A glutamate projects from a helix of 7,8-dihydroneopterin aldolase from Corynebacterium heidelbergense, near tyrosines and a cysteine. A 75-residue minibinder covers this target site with its second and third helices.

Target sequence: MADRIELIGLEVYGYHGVYDEEKRCGQEFVVDIVVWRDFGAAAQADSIARTTSYVDLADIAVEVACGAGCDLIETVAARIADRISELPGLHAVEVTVHKPQAPIPYPFADVRVVARRSMQGRSAQDRRAQHDEQHRRASGTEQAPAGTGNTPGEGHDGSGDPRAGQ

Starting binder: NELLELFKSMGLTLEEMRELRRDMFIYYRALEGSGGDGEEEEELLEIMEAFGELYREQKRAEREAARRRYRYRRQ

Co-folded model of the target and the binder:
């Protein structure tokens, strides 16, 4: 049973949704992140270098959720989970994205989606399949991801950074 | 922004703002389906944008006040 780190209730303001008013006006979303990893060595040495920084988890979530708007919150959750799964030392990650202001004309408490990635249990066959897929992609292109469309101007108000919103 | 200042004067709580914004999204969807001339829809969008900005400002102010109260008690 692996140890875990949980970042719960991270509030972000984003422009996700299929409707034009959602894309223009934005709304509050909430992100929960749970990662599984062994941090026994970090606790023994009292060393941040041997664990996963929850600030790094928050930064990833804010970057995705406050970035370019997605139609689906499933996409937002999946992108956050994919990005977090690249961090070293993780066995699994679970990302929940909440959309409490969804325009549903019935009483409800919340709307959420959950994206999960597991890095444990990979076999040599799984690693080979992944290797073969990488060869197929590499033969297709190169496109340096110049998609660092980093002129935000929107979507950072939920990050809790008071200086960025002035 | 004159709309933003007007909404600030109303003294709404964050919970009230959240409920109103959700109701506005629902109402906008109904207006879009009614086949109107679009002027009412555009006005509603401006109102929803102003509420969104007020919500973000008030959320930030609450976080700042909580931080100040925490520091005061620790001293």
């Amino acid at each position: 049973m692996a140890d875990r780190i949980e970042l719960i209730g991270l509030e972000v303001y984003g422009y996700h949704g299929v409707y034009d008013e959602e894309k223009r006006c934005g709304q509050e979303f909430v992100v929960d992140i749970v990662v599984w990893r062994d941090f026994g060595a970090a606790a023994q040495a009292d060393s941040i270098a041997r664990t996963t920084s929850y600030v790094d988890l928050a930064d990833i979530a804010v970057e995705v959720a406050c970035g370019a708007g997605c139609d689906l919150i499933e996409t937002v959750a999946a992108r956050i989970a994919d990005r977090i799964s690249e961090l070293p030392g993780l066995h699994a990650v679970e990302v929940t994205v909440h959309k409490p202001q969804a325009p549903i004309p019935y009483p409800f408490a919340d709307v959420r989606v959950v994206a999960r990635r597991s890095m444990q249990g990979r076999s040599a066959q799984d690693r080979r399949a992944q290797h073969d897929e990488q060869h197929r992609r590499a033969s297709g292109t190169e496109q340096a991801p110049a998609g660092t469309g980093n002129t935000p101007g929107e979507g950072h108000d939920g990050s809790g950074d008071p200086r960025a919103g002035q | 922004n004159e709309l933003l200042e007007l909404f600030k004067s109303m003294g709404l709580t964050l919970e009230e703002m959240r409920e109103l914004r959700r109701d506005m999204f629902i109402y906008y969807r109904a207006l879009e389906g009614s086949g109107g001339d679009g002027e009412e829809e555009e006005e509603l969008l401006e109102i929803m944008e102003a509420f969104g900005e007020l919500y973000r400002e008030q959320k930030r102010a609450e976080r700042e006040a909580a931080r100040r109260r925490y520091r005061y008690r620790r001293q």

All structures and outcomes here are a model's predictions, plausible but unmeasured. Each round changes the reference, the best binder so far. Changed residues belong to the binder, and their contact partners to the target.

## Round 1

Problem. Binder R18 hydrogen-bonds to target Q101, R29 meets Y19 and pairs with the glutamate, E21, and G52 grazes Y13. Does changing R to H at position 18, R to Y at 29 and G to K at 52 improve binding?

Solution. No, predicted binding is worse. No reliable pose emerges, so contacts cannot explain why.

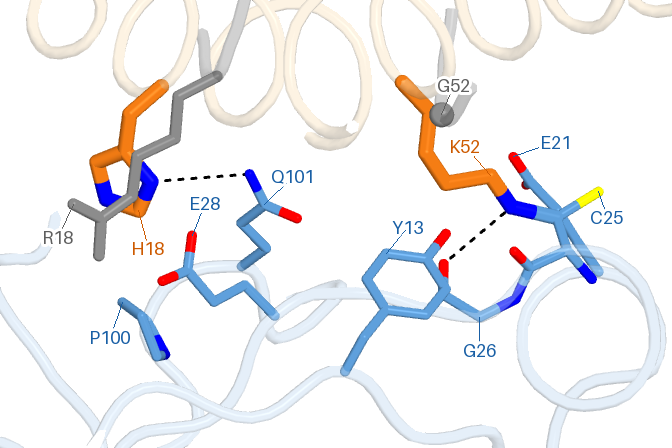
R to H at 18 and G to K at 52 (old gray, new orange), near target Y13, C25 and Q101 (blue). Each close-up shows one of several predicted models, with close polar atoms joined by dashes; the text counts only contacts that most of the models share.

## Round 2

Problem. Binder R18 touches Q101, M48 rests against E21 and C25, and R63 pairs with E11. Compared with the reference, has binding improved with R to T at position 18, M to A at 48 and R to H at 63?

Solution. No, computed binding has declined. The pose is uncertain, but the shorter side chains may sacrifice packing and charge pairing.

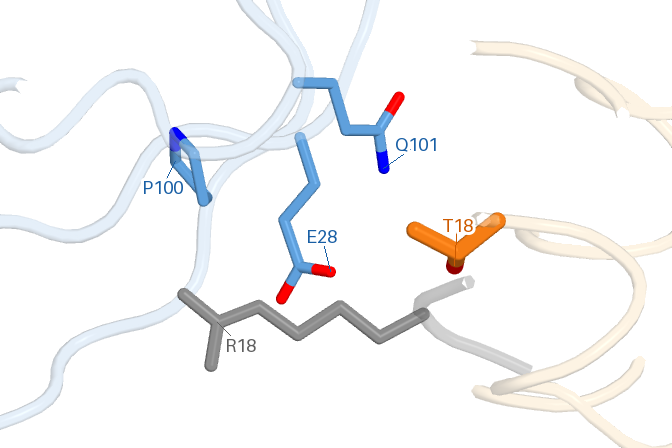
R to T at 18, near target E28 and Q101.

## Round 3

Problem. Binder R21 hydrogen-bonds to Y13 and G26, while L45 and E49 both contact R24. Does changing R to G at position 21, L to K at 45 and E to Q at 49 make the binder stickier?

Solution. No, it is predicted to be less sticky, with no dependable placement. Glycine may loosen helix 2, and lysine may repel target R24.

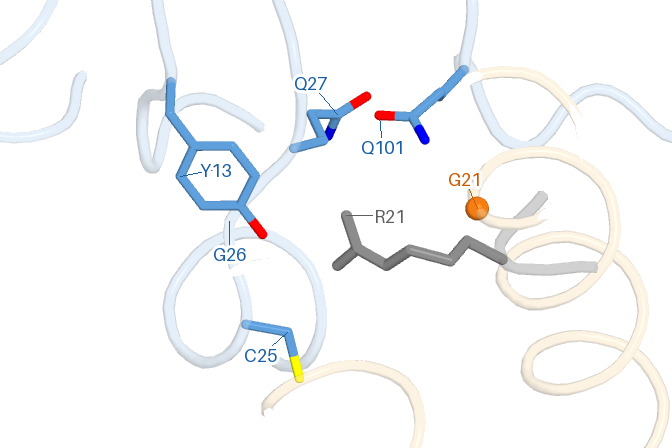
R to G at 21, near target Y13 and G26.

## Round 4

Problem. Binder F25 lies against E21 and Q27, G52 skims Y13, and Y55 hydrogen-bonds to E28. Does changing F to S at position 25, G to F at 52 and Y to N at 55 improve binding?

Solution. No, modelled binding worsens, and the pose is unresolved. Lost aromatic surface or crowding at 52 could be responsible.

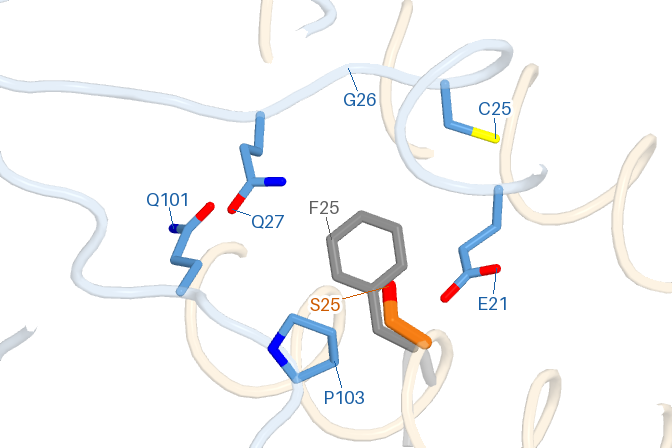
F to S at 25, near target E21 and Q27.

## Round 5

Problem. Binder Y28 and L45 flank target E21, and R56 leans on Y13. Against the reference, is binding better with Y to L at position 28, L to N at 45 and R to F at 56?

Solution. No, predicted binding has declined. Without a trustworthy pose, poorer packing around target E21 is only a guess.

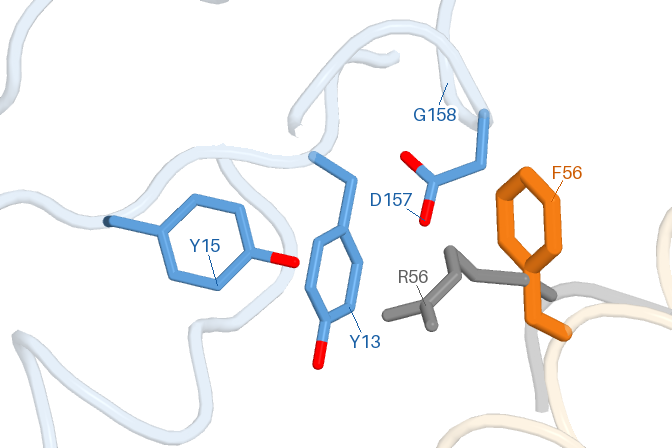
R to F at 56, overlaid on the earlier pose, near target Y13 and Y15.

## Round 6

Problem. Binder I26 touches the target's P103–P105 loop, L45 meets E21 and R24, and E49 pairs with R24. Is the binder stickier with I to L at position 26, L to V at 45 and E to R at 49?

Solution. No, it is about equally sticky in the model, so the start remains the reference. L26 keeps the loop contacts, and V45 retains R24. R49 hydrogen-bonds to the backbone of R24, perhaps offsetting their like charges.

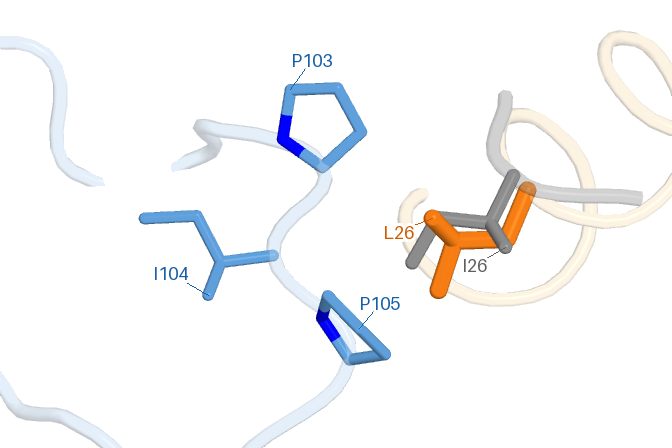
I to L at 26, with the old binder overlaid on the new pose, near target P103–P105.

## Round 7

Problem. Binder F25 contacts E21 and Q27, R29 contacts Y19 and E21, and Y55 hydrogen-bonds to E28. Does changing F to R at position 25, R to Y at 29 and Y to F at 55 improve binding?

Solution. Yes, predicted binding improves greatly, and this becomes the reference. In a shifted pose, R25 forms a salt bridge with target E21 and hydrogen-bonds to the Q101 backbone. Y29 hydrogen-bonds to E21 while nestling against Y19 and P103, and F55 rests on Y13. Binder E32 no longer sits close to the like-charged E21. Better partners for that glutamate probably help, though no change is tested alone.

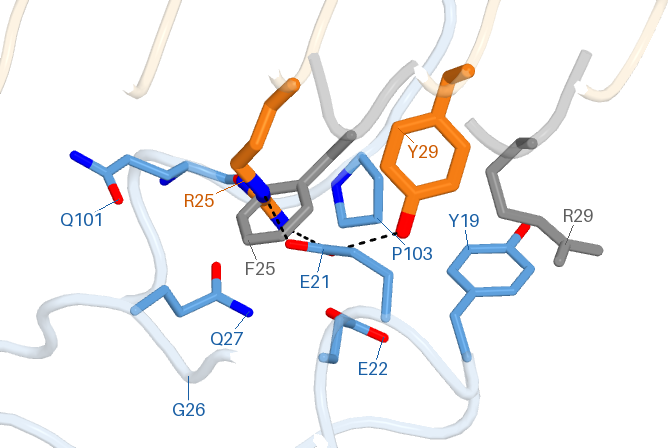
F to R at 25 and R to Y at 29, near target Y19, E21, Q101 and P103.

## Round 8

Problem. Binder E42 pairs with R24, R63 now touches V62, and Y70 has no stable partner. Relative to the reference, has binding improved with E to M at position 42, R to V at 63 and Y to I at 70?

Solution. No, computed binding has declined. M42 only brushes R24, and V63 and I70 make no lasting contact. Losing the salt bridge is a plausible cost.

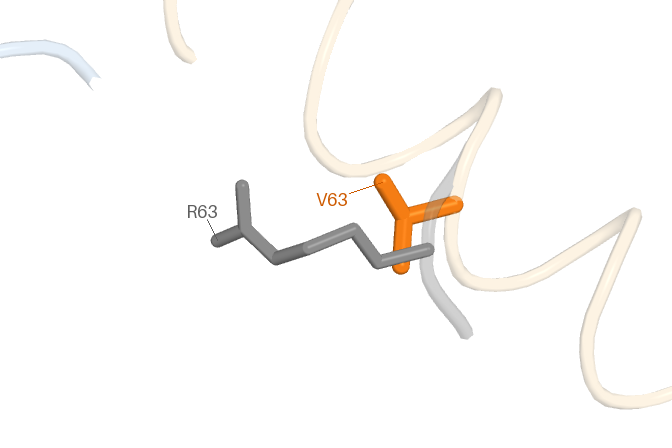
R to V at 63, with the old binder overlaid on the new pose and no target residue nearby.

## Round 9

Problem. Binder E49 pairs with R24, K59 pairs with E11, and R63 meets V62. Does changing E to Y at position 49, K to Q at 59 and R to Q at 63 make the binder stickier?

Solution. No, it is predicted to be far less sticky. The pose moves: Y49 lies on R24 and C25, Q59 scarcely reaches E11, and Q63 hydrogen-bonds to the E11 backbone. These neutral contacts apparently cannot replace the salt bridges.

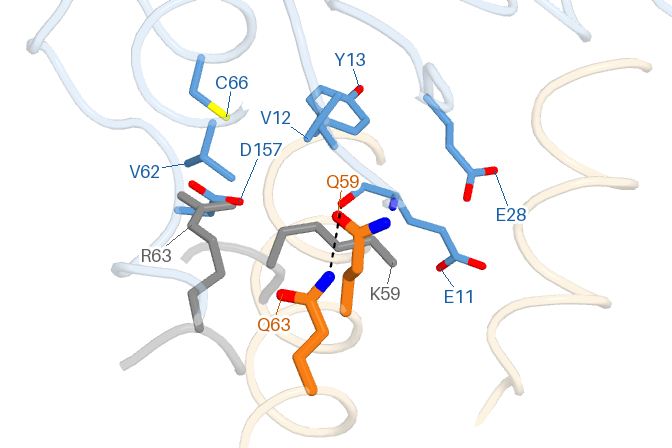
K to Q at 59 and R to Q at 63, near target E11, Y13 and V62.

## Round 10

Problem. Binder M17 lacks a steady partner, R56 lies on Y13 and Y15, and R63 touches V62. Does changing M to T at position 17, R to Q at 56 and R to W at 63 improve binding?

Solution. No, the predicted effect is roughly neutral, and the reference stands. Q56 keeps Y13 and hydrogen-bonds to Y15, while T17 and W63 hold no contact. The V62 contact therefore seems dispensable.

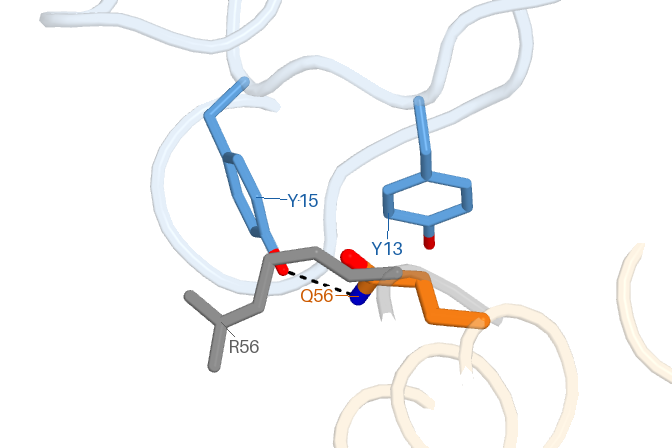
R to Q at 56, near target Y13 and Y15.

## Round 11

Problem. Binder R21 hydrogen-bonds to Y13, C25 and G26, R56 touches Y13 and Y15, and K59 pairs with E11. Compared with the reference, has binding improved with R to N at position 21, R to Q at 56 and K to M at 59?

Solution. No, modelled binding is on a par. N21 makes only glancing contacts, Q56 retains Y13, and binder R25 loses E21. However, M59 settles against E11, V12 and Y13, and binder R18 now pairs with E11, which may compensate.

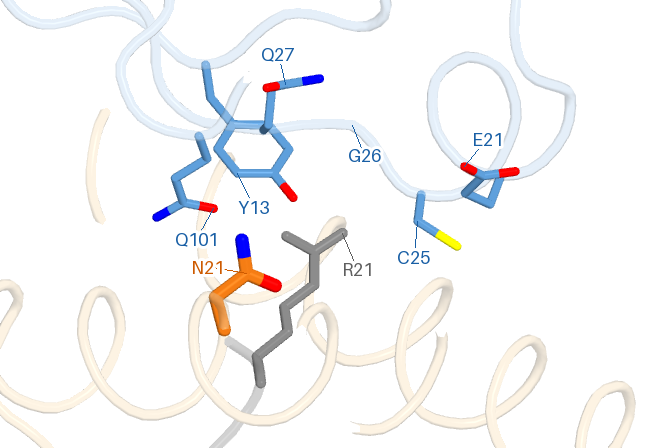
R to N at 21, near target Y13, Q27 and Q101.

## Round 12

Problem. Binder R21 and R56 both contact Y13, while Y29 engages Y19, E21 and P103. Is the binder stickier with R to H at position 21, Y to R at 29 and R to Q at 56?

Solution. No, it is expected to be less sticky. H21 hardly reaches the target, Q56 keeps Y13, and R29 retains only P103. Since round 11 tolerates changes at 21 and 56, losing the tyrosine is the likeliest cause.

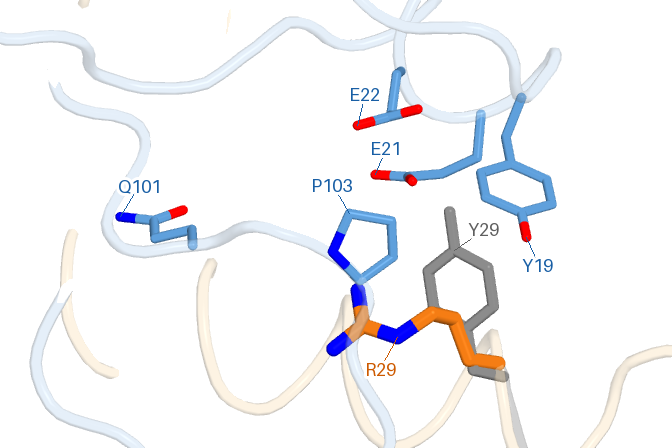
Y to R at 29, near target Y19, E21 and P103.

## Round 13

Problem. Binder R21 hydrogen-bonds to Y13, C25 and G26, while R22 and Y72 have no persistent contacts. Does changing R to F at position 21, R to Y at 22 and Y to L at 72 improve binding?

Solution. Yes, predicted binding improves, and all three changes enter the reference. F21 rests on C25. Y22 lies against E28 and Q101, hydrogen-bonding to the side chain and backbone of E28, and binder R25 gains a hydrogen bond to Q27. L72 finds no partner, so the new rings probably matter more.

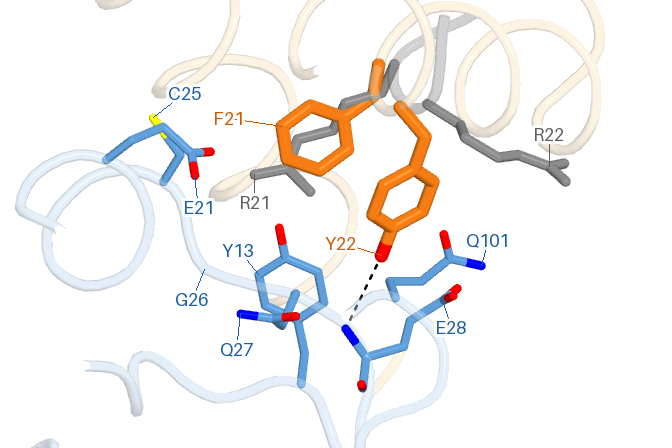
R to F at 21 and R to Y at 22, near target C25, E28 and Q101.

## Round 14

Problem. Binder E42 pairs with R24, R67 pairs with D59, and G52 grazes Y13, Y15 and C25. Against the reference, is binding better with E to Q at position 42, G to L at 52 and R to K at 67?

Solution. No, computed binding has declined sharply, leaving no credible pose. Leucine may not fit where glycine approaches the target, and glutamine cannot keep the salt bridge to R24.

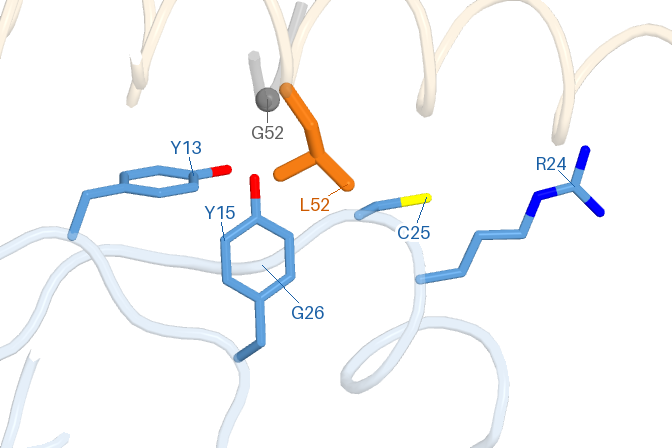
G to L at 52, overlaid on the earlier pose, near target Y13, Y15 and C25.

## Round 15

Problem. Binder R25 links E21, G26, Q27 and Q101, L45 touches E21, and E53 skims Y15. Does changing R to K at position 25, L to F at 45 and E to D at 53 make the binder stickier?

Solution. No, it is far less sticky in the model. K25 merely rests on E21, F45 spreads over D20, E21, R24 and C25, and D53 still skims Y15. Binder Y22 loses its hydrogen bonds to E28. Lysine probably cannot reproduce arginine's branched bonding, though the bulkier F45 may contribute.

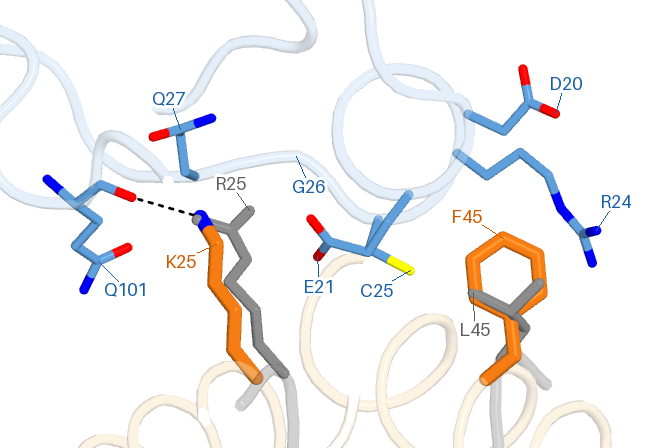
R to K at 25 and L to F at 45, near target E21, R24 and Q27.

## Round 16

Problem. Binder Y22 engages E28 and Q101, G52 brushes Y13, Y15 and C25, and K59 pairs with E11. Does changing Y to R at position 22, G to A at 52 and K to E at 59 improve binding?

Solution. No, predicted binding is worse. In a shifted pose, A52 touches C25, but R22 and E59 lack stable partners. Lost bonds to target E28 and repulsion from E11 are plausible causes.

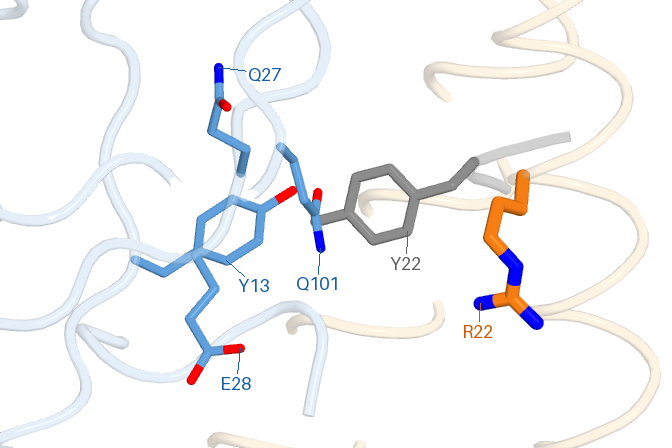
Y to R at 22, near target E28 and Q101.

## What the target wants

The best design comes from round 13, includes the changes of round 7, and is predicted to bind far better than the start.

Final binder: NELLELFKSMGLTLEEMRELFYDMRIYYYALEGSGGDGEEEEELLEIMEAFGELFREQKRAEREAARRRYRLRRQ

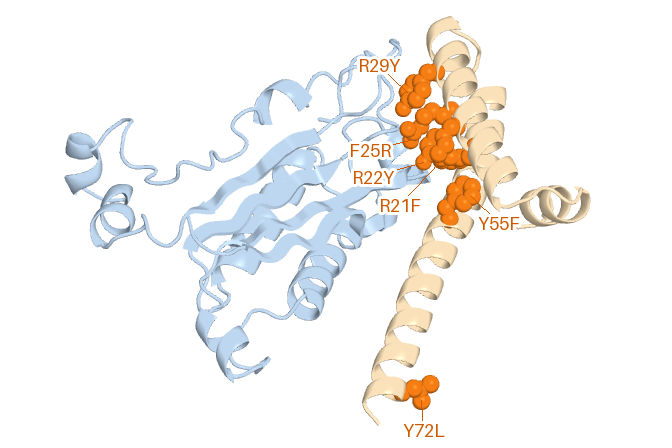
The final complex, with the target pale blue, the binder pale orange and changed side chains as orange spheres.

On binder helix 2, the predictions favor arginine at 25 and tyrosine at 29 to share target E21, tyrosine at 22 to hydrogen-bond with E28, and phenylalanine at 21 against C25. On helix 3, they favor nonpolar side chains at 45, 48 and 55, glutamates at 42 and 49 facing target R24, and lysine at 59 facing E11. Positions 49, 56, 59 and 63 tolerate some alternatives.

The predictions disfavor enlarging binder G52, neutralizing E42, placing an acid at 59, or replacing Y22, R25 or Y29. Each preference is inferred from changes made in groups.